Substitutions in an antibody Fv modelled against a bacterial RNA-binding protein

The target was a bacterial RNA-binding protein: MTTLAFALDGEYIELKSLLKLTDLVSSGGEAKVVIDDGQVTVDGQVETRKACKIRLGQVVEFAGTRILIEAP

The starting Fv, with VH and VL each numbered sequentially, was: VH: EVQLLESGGGLVQPGGSLRLSCAASGFTFRNNVMSWVRQAPGKGLEWVSSIVDYEDSTYYADSVKGRFTISRDNSKNTLYLQMNSLRAEDTAVYYCARFDLVVPVGEHAEPVWGQGTTVTVSS VL: QAVLTQPASLSASPGASASLTCTLRSGISVGSYNIYWYQQKPGSPPQYLLRYYSDSDKQQGSGVPSRFSGSKDASANAGILLISGLQSEDEADYYCMIWRNYGDVFGGGTKLTVL

Predicted complex (target, then binder):
Amino acid sequence: MTTLAFALDGEYIELKSLLKLTDLVSSGGEAKVVIDDGQVTVDGQVETRKACKIRLGQVVEFAGTRILIEAP
Amino acid sequence: EVQLLESGGGLVQPGGSLRLSCAASGFTFRNNVMSWVRQAPGKGLEWVSSIVDYEDSTYYADSVKGRFTISRDNSKNTLYLQMNSLRAEDTAVYYCARFDLVVPVGEHAEPVWGQGTTVTVSS
Amino acid sequence: QAVLTQPASLSASPGASASLTCTLRSGISVGSYNIYWYQQKPGSPPQYLLRYYSDSDKQQGSGVPSRFSGSKDASANAGILLISGLQSEDEADYYCMIWRNYGDVFGGGTKLTVL
């Protein structure tokens, strides 16, 4: 299990953008596929919306990686 | 080790243009926010502009909007600041700075600054 | 209406402590921000000192002596840099900074004089 901290400046980041920015996927297309397939959880719940808004204090998990959404 | 090196400063007349460069090494250029911060002689630090890797977003201080353009070339690991319509009050040392958006827990990356490049706008 | 306000100057004796404040504008809560501190000596670039969010979420910069520490005063809506055991080399300008609206927002700086 790898844990990353992502510094969110602003109200939110879209889930697909978060996965691409953290290098967990190589493209927006790959992000869409893994999200659509239900491979990603947000705060412990499966999330299938690629444009889901992720906000400060949330936790995203994919492929053995946990992302903590923190203040910058 | 992460390093930032600014260049492109110089002497220019009011109304002129300069392009600053910031060469980055020792890190992946994506996954961060790159900023320009300046300091006029005898004055404090002033944020100028930022470029954020996700959403391809650029941001500017009111004092430079419409005159300055920030950009990055990830293939060259280089940040740029195009400065047009320069004014005497733009005279400053210009620093580039990096803030990591993604840090593995247990690794304590700290903010990184360059050494600065001097811009003088004078008749 | 500066976002961050710092006193312009502060003096303290060697061996004493200095408490440098960084007050956030009304409507912006200090509790929501990492407060970054930088030291700058004449002729040199700013040097990162530390970041403080909470006692469990803070960072000392590489090589920064432990006599430098951060805190917050919620009632004053301020970040605080405490420098204990003041030494002559601590004479410098000190800047606070927060990351807000995609920018590095700086205070005006405090000139610390060590007599």

All structures and binding changes were computational predictions, not measurements.

1. Predicted binding with VH proline 104 changed to tryptophan fell far behind that of the starting design. Pro104, in CDR-H3, had rested against target Leu4, whereas the variant could not be placed reliably on the target. The bulky indole may not have fitted, or the loop may have needed proline's rigidity.

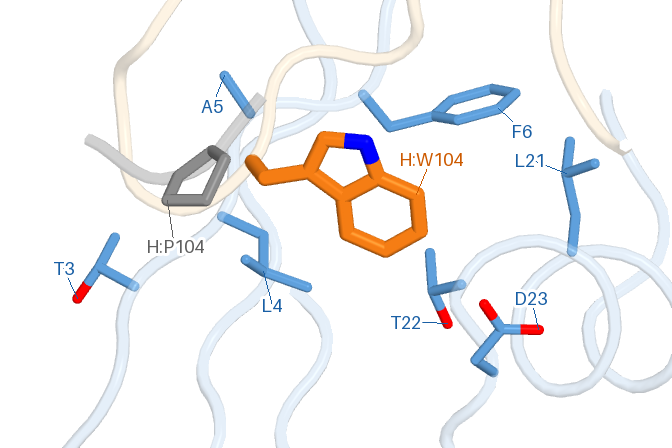
VH proline 104 to tryptophan, overlaid on the earlier pose, with the old side chain gray, the new one orange and target residues, including Leu4, blue. These views use one predicted model apiece and draw its polar contacts as dashes; only those that persist from model to model count as bonds in the text.

2. With VH arginine 30 changed to lysine, the binder was predicted to hold the target about as firmly. In CDR-H1, Arg30 had only grazed target Asp23, while Lys30 lay against it and formed a salt bridge. The new charge pair brought no evident benefit, and the substitution was not kept.

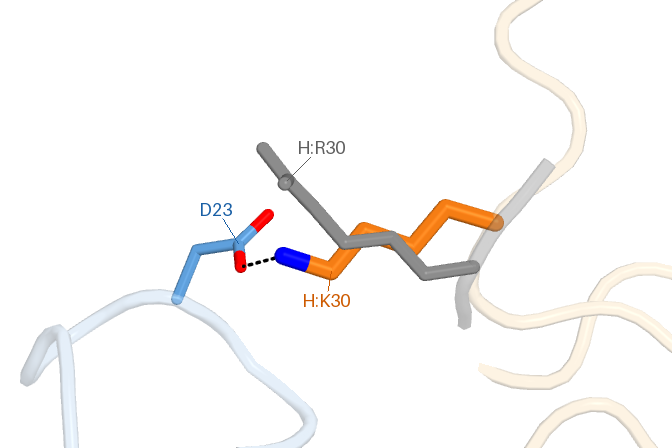
VH arginine 30 to lysine, beside target Asp23.

3. The predicted binding outlook for VH proline 104 to threonine was strongly negative. No dependable pose remained to show whether Thr104 could take over the contact with target Leu4. Since a small replacement had now failed as well as a large one, loss of proline's ring and backbone constraint seemed a likelier cause than bulk alone.

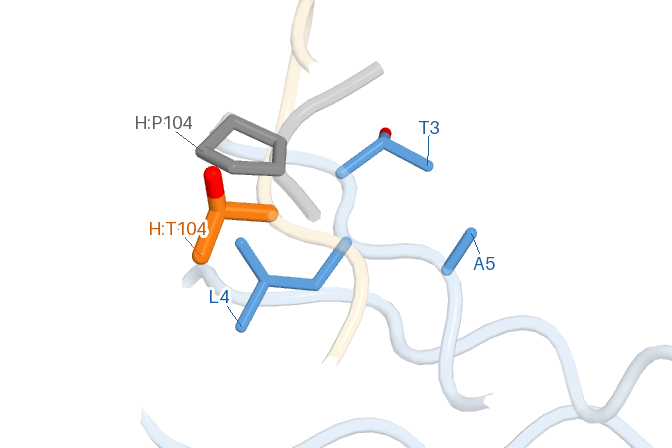
VH proline 104 to threonine, overlaid on the earlier pose near target Thr3, Leu4 and Ala5.

4. VH tyrosine 54 to arginine was judged highly detrimental to modelled binding. Tyr54, in CDR-H2, had leaned on target Leu21, and the variant's placement was uncertain. A charged guanidinium group was probably a poor partner for that nonpolar side chain.

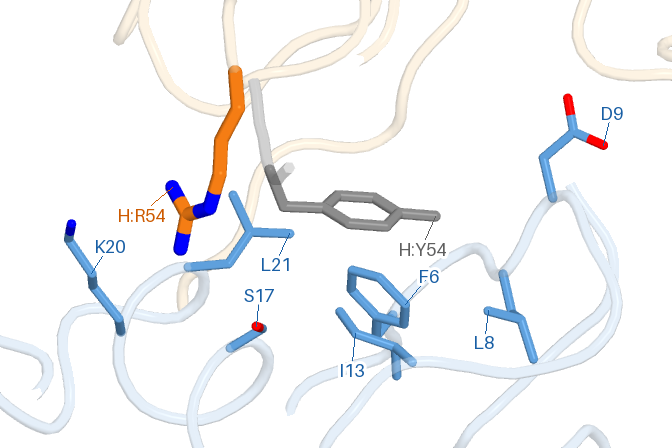
VH tyrosine 54 to arginine, overlaid on the earlier pose near target Phe6, Ile13, Lys20 and Leu21.

5. Changing VH valine 102 to glutamine was predicted to make the Fv bind far worse. Val102, in CDR-H3, had contacted target Leu4 and Thr22, but the variant gave no trustworthy complex. A longer, polar amide presumably suited this largely hydrophobic site less well than compact valine.

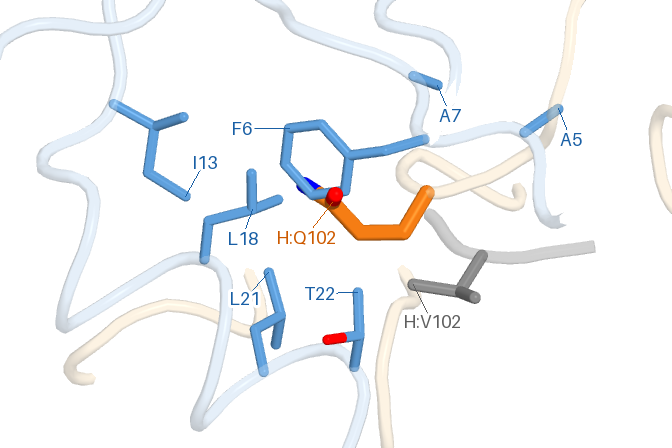
VH valine 102 to glutamine, overlaid on the earlier pose near target Phe6, Leu21 and Thr22.

6. After VH asparagine 31 was changed to aspartate, computed binding moved sharply downward. Asn31, in CDR-H1, had sat against target Leu21; the new contacts could not be assigned. The substitution preserved size but added a negative charge, which nearby target Asp23 may have repelled.

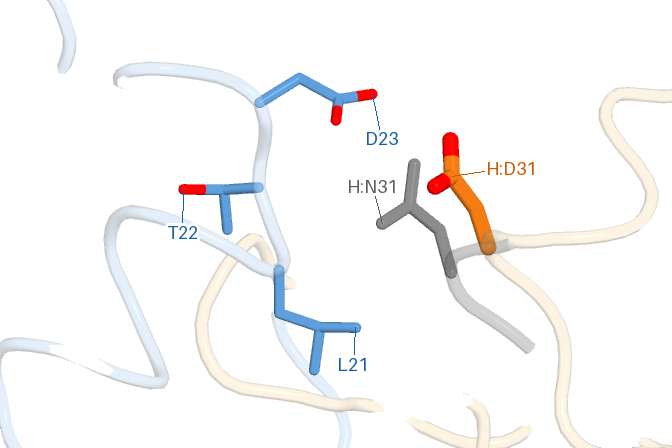
VH asparagine 31 to aspartate, overlaid on the earlier pose near target Leu21, Thr22 and Asp23.

7. Expected binding by the VH phenylalanine 99 to leucine variant lagged far behind the starting design, still the best design so far. Phe99, in CDR-H3, had packed against target Ala7 and Pro72. The variant had no reliable pose, but the smaller leucine may have been unable to span both residues.

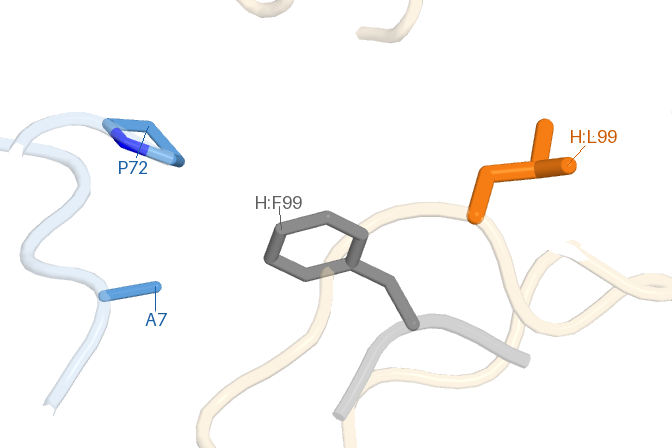
VH phenylalanine 99 to leucine, overlaid on the earlier pose near target Ala7 and Pro72.

8. With VL tryptophan 99 changed to lysine, the binder was predicted to grip the target more firmly. Both residues at this CDR-L3 position lay against target Pro72. Elsewhere, VH Val102 gained contact with target Leu21, and VL Tyr102 with target Gly10. The positive charge may have complemented nearby target Asp9, although no salt bridge appeared. The substitution was carried forward.

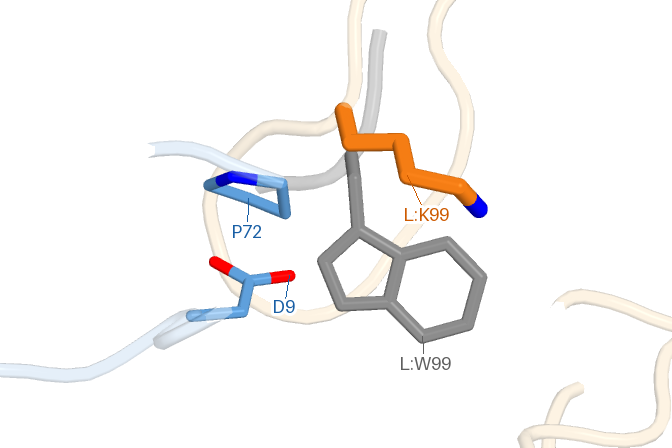
VL tryptophan 99 to lysine, with target Asp9 and Pro72.

9. For VH tyrosine 54 to isoleucine, the computed binding outlook was positive. In the best design so far, Tyr54 had touched target Phe6, Ile13 and Leu21. Ile54 retained only Leu21, and VH Val102 lost its own contact with that residue, so the contacts did not explain the gain. A compact aliphatic group may simply have fitted better. VH Ile54 was kept alongside VL Lys99.

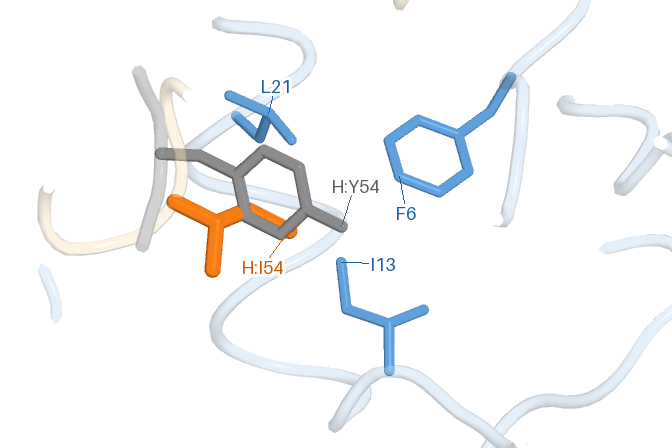
VH tyrosine 54 to isoleucine, with target Phe6, Ile13 and Leu21.

10. The verdict on VL lysine 99 to tyrosine was that it harmed predicted binding. Tyr99 still met target Pro72, but VL Tyr102 lost contact with target Gly10. Like the original tryptophan, this aromatic residue offered packing without a positive charge, which may have accounted for the decline. Lysine was retained.

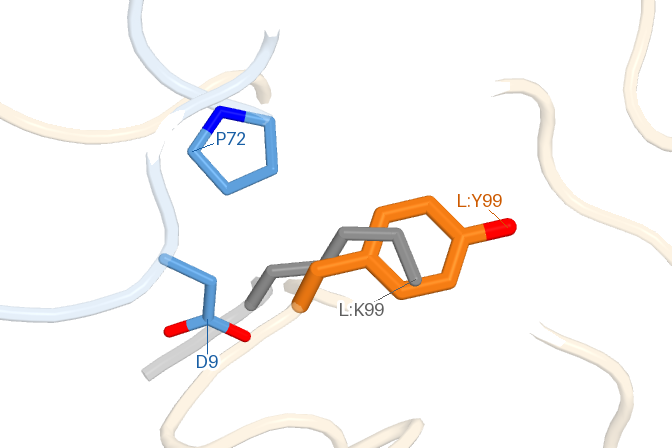
VL lysine 99 to tyrosine, with target Asp9 and Pro72.

11. Changing VL lysine 99 to leucine was expected to make the Fv bind far worse. Leu99 preserved the contact with target Pro72, but VL Tyr36 no longer reached that proline, and VL Tyr102 parted from target Gly10. Hydrophobic contact alone therefore seemed insufficient, and lysine may also have helped position its neighbours.

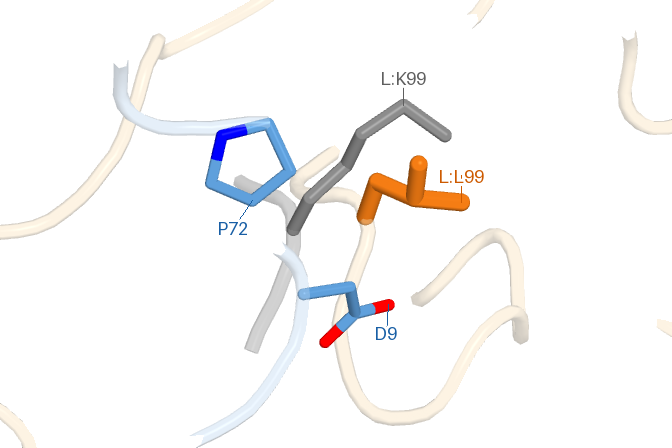
VL lysine 99 to leucine, with target Asp9 and Pro72.

12. Relative to the best design so far, modelled binding dropped steeply after VH aspartate 53 was changed to asparagine. Asp53, in CDR-H2, had only brushed target Leu21, and the variant could not be positioned with confidence. So slight a contact did not account for the loss; the carboxylate may instead have supported the binder's own loop structure.

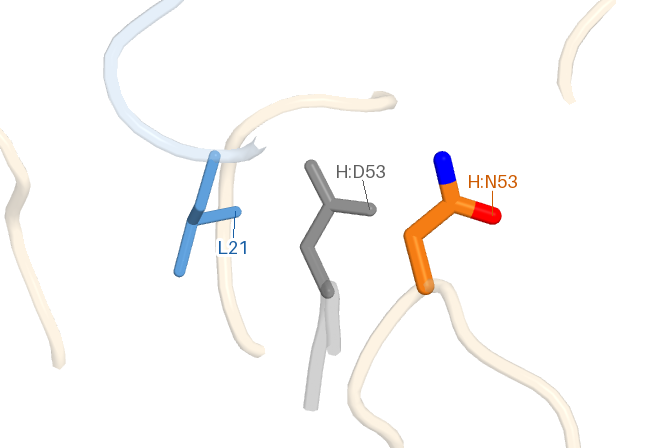
VH aspartate 53 to asparagine, overlaid on the earlier pose near target Leu21.

13. Predicted binding by the VH valine 102 to phenylalanine variant trailed the best design so far by a wide margin. Val102 had nestled among target Leu4, Phe6 and Thr22, and no credible arrangement emerged for Phe102. Together with the glutamine result, this suggested a site with little room for a larger side chain, whether polar or nonpolar.

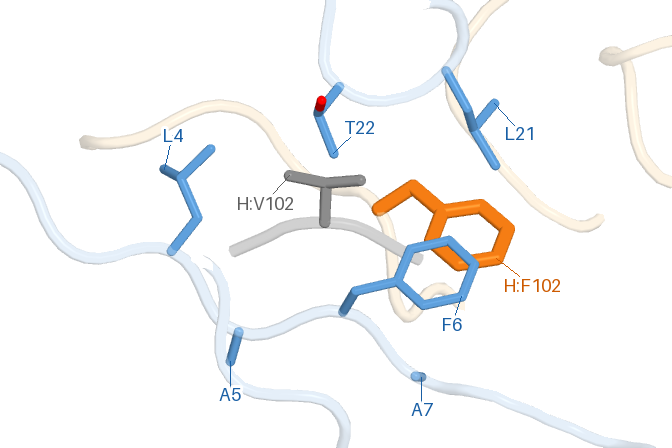
VH valine 102 to phenylalanine, overlaid on the earlier pose near target Leu4, Phe6 and Thr22.

14. With VH asparagine 31 changed to lysine, the modelled binder held the target more firmly. Asn31 had by then made only glancing contact with target Leu21 and Asp23, whereas Lys31 settled against Leu21. Its methylene chain probably supplied the packing. Its charge may also have suited the vicinity of Asp23, consistent with the loss on introducing aspartate, although no salt bridge formed. The substitution was carried forward.

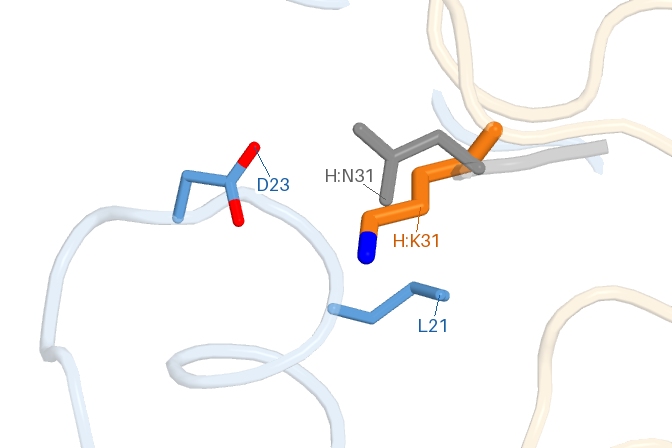
VH asparagine 31 to lysine, with target Leu21 and Asp23.

15. The predicted binding outlook for VH histidine 108 to proline was neutral. Neither residue at this CDR-H3 position made a persistent contact with the target, and the loop apparently tolerated the added constraint. Histidine was retained.

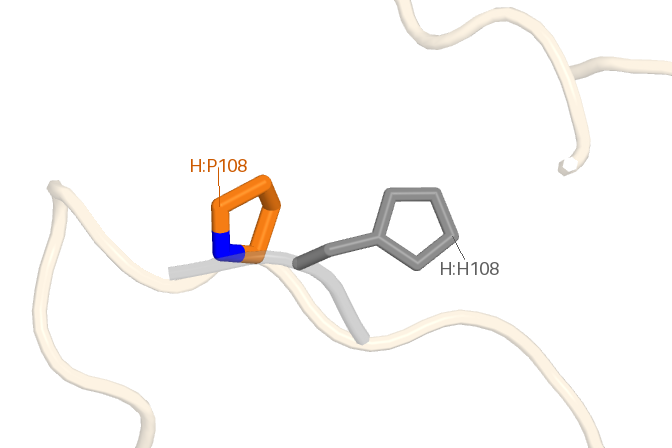
VH histidine 108 to proline, with no target residue close enough to be drawn.

16. VL arginine 100 to asparagine was rated severely detrimental to computed binding. Arg100, in CDR-L3, had made marginal contact with target Asp9, and the variant yielded no well-defined complex. That contact alone did not explain the result, but longer-range attraction to the aspartate may have been lost.

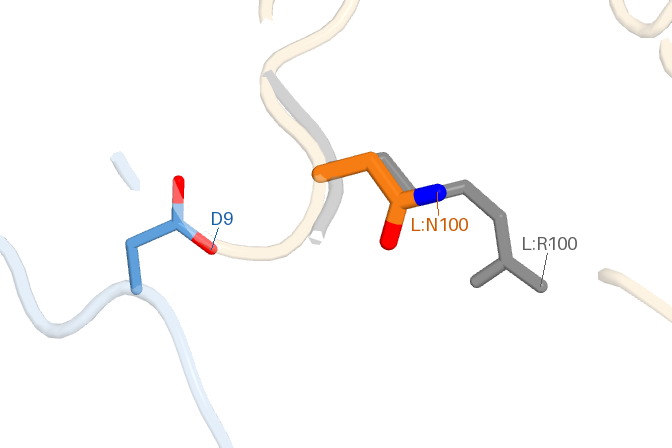
VL arginine 100 to asparagine, overlaid on the earlier pose near target Asp9.

The best design overall was variant 14, which combined VL tryptophan 99 to lysine, VH tyrosine 54 to isoleucine and VH asparagine 31 to lysine. Its interface was modelled confidently, and it was predicted to bind far better than the starting design.

Its sequence was: VH: EVQLLESGGGLVQPGGSLRLSCAASGFTFRKNVMSWVRQAPGKGLEWVSSIVDIEDSTYYADSVKGRFTISRDNSKNTLYLQMNSLRAEDTAVYYCARFDLVVPVGEHAEPVWGQGTTVTVSS VL: QAVLTQPASLSASPGASASLTCTLRSGISVGSYNIYWYQQKPGSPPQYLLRYYSDSDKQQGSGVPSRFSGSKDASANAGILLISGLQSEDEADYYCMIKRNYGDVFGGGTKLTVL

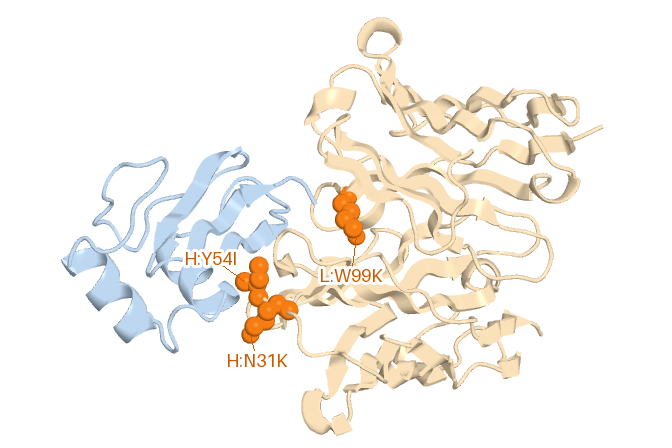
The whole final complex, with the target pale blue, the binder pale orange and the side chains that differ from the start as orange spheres.

The predictions favored an interface built on CDR-H3, where VH Leu101, Val103 and Val105 formed backbone hydrogen bonds with target strand residues Ala7, Ala5 and Thr3, respectively. Around this pairing, they preferred aromatic VH Phe99 against target Ala7 and Pro72, compact VH Val102 among target Leu4, Leu21 and Thr22, and rigid VH Pro104 against target Leu4. Target Leu21, in a helix, was best served by aliphatic VH Ile54 and the long, positively charged VH Lys31.

Near target Pro72 and Asp9, the predictions favored basic side chains, namely VL Lys99 and Arg100. VL Asn34 hydrogen-bonded to the backbone of target Ala71 and Pro72, and VL Tyr102 engaged target Asp9 and Gly10, although neither was varied. The predictions argued against enlarging VH Val102, replacing VH Pro104, shrinking VH Phe99, and placing aspartate at VH position 31 or arginine at VH position 54. They also disfavored removing the charge from VL Lys99, VL Arg100 or VH Asp53, even though the last two had scarcely reached the target.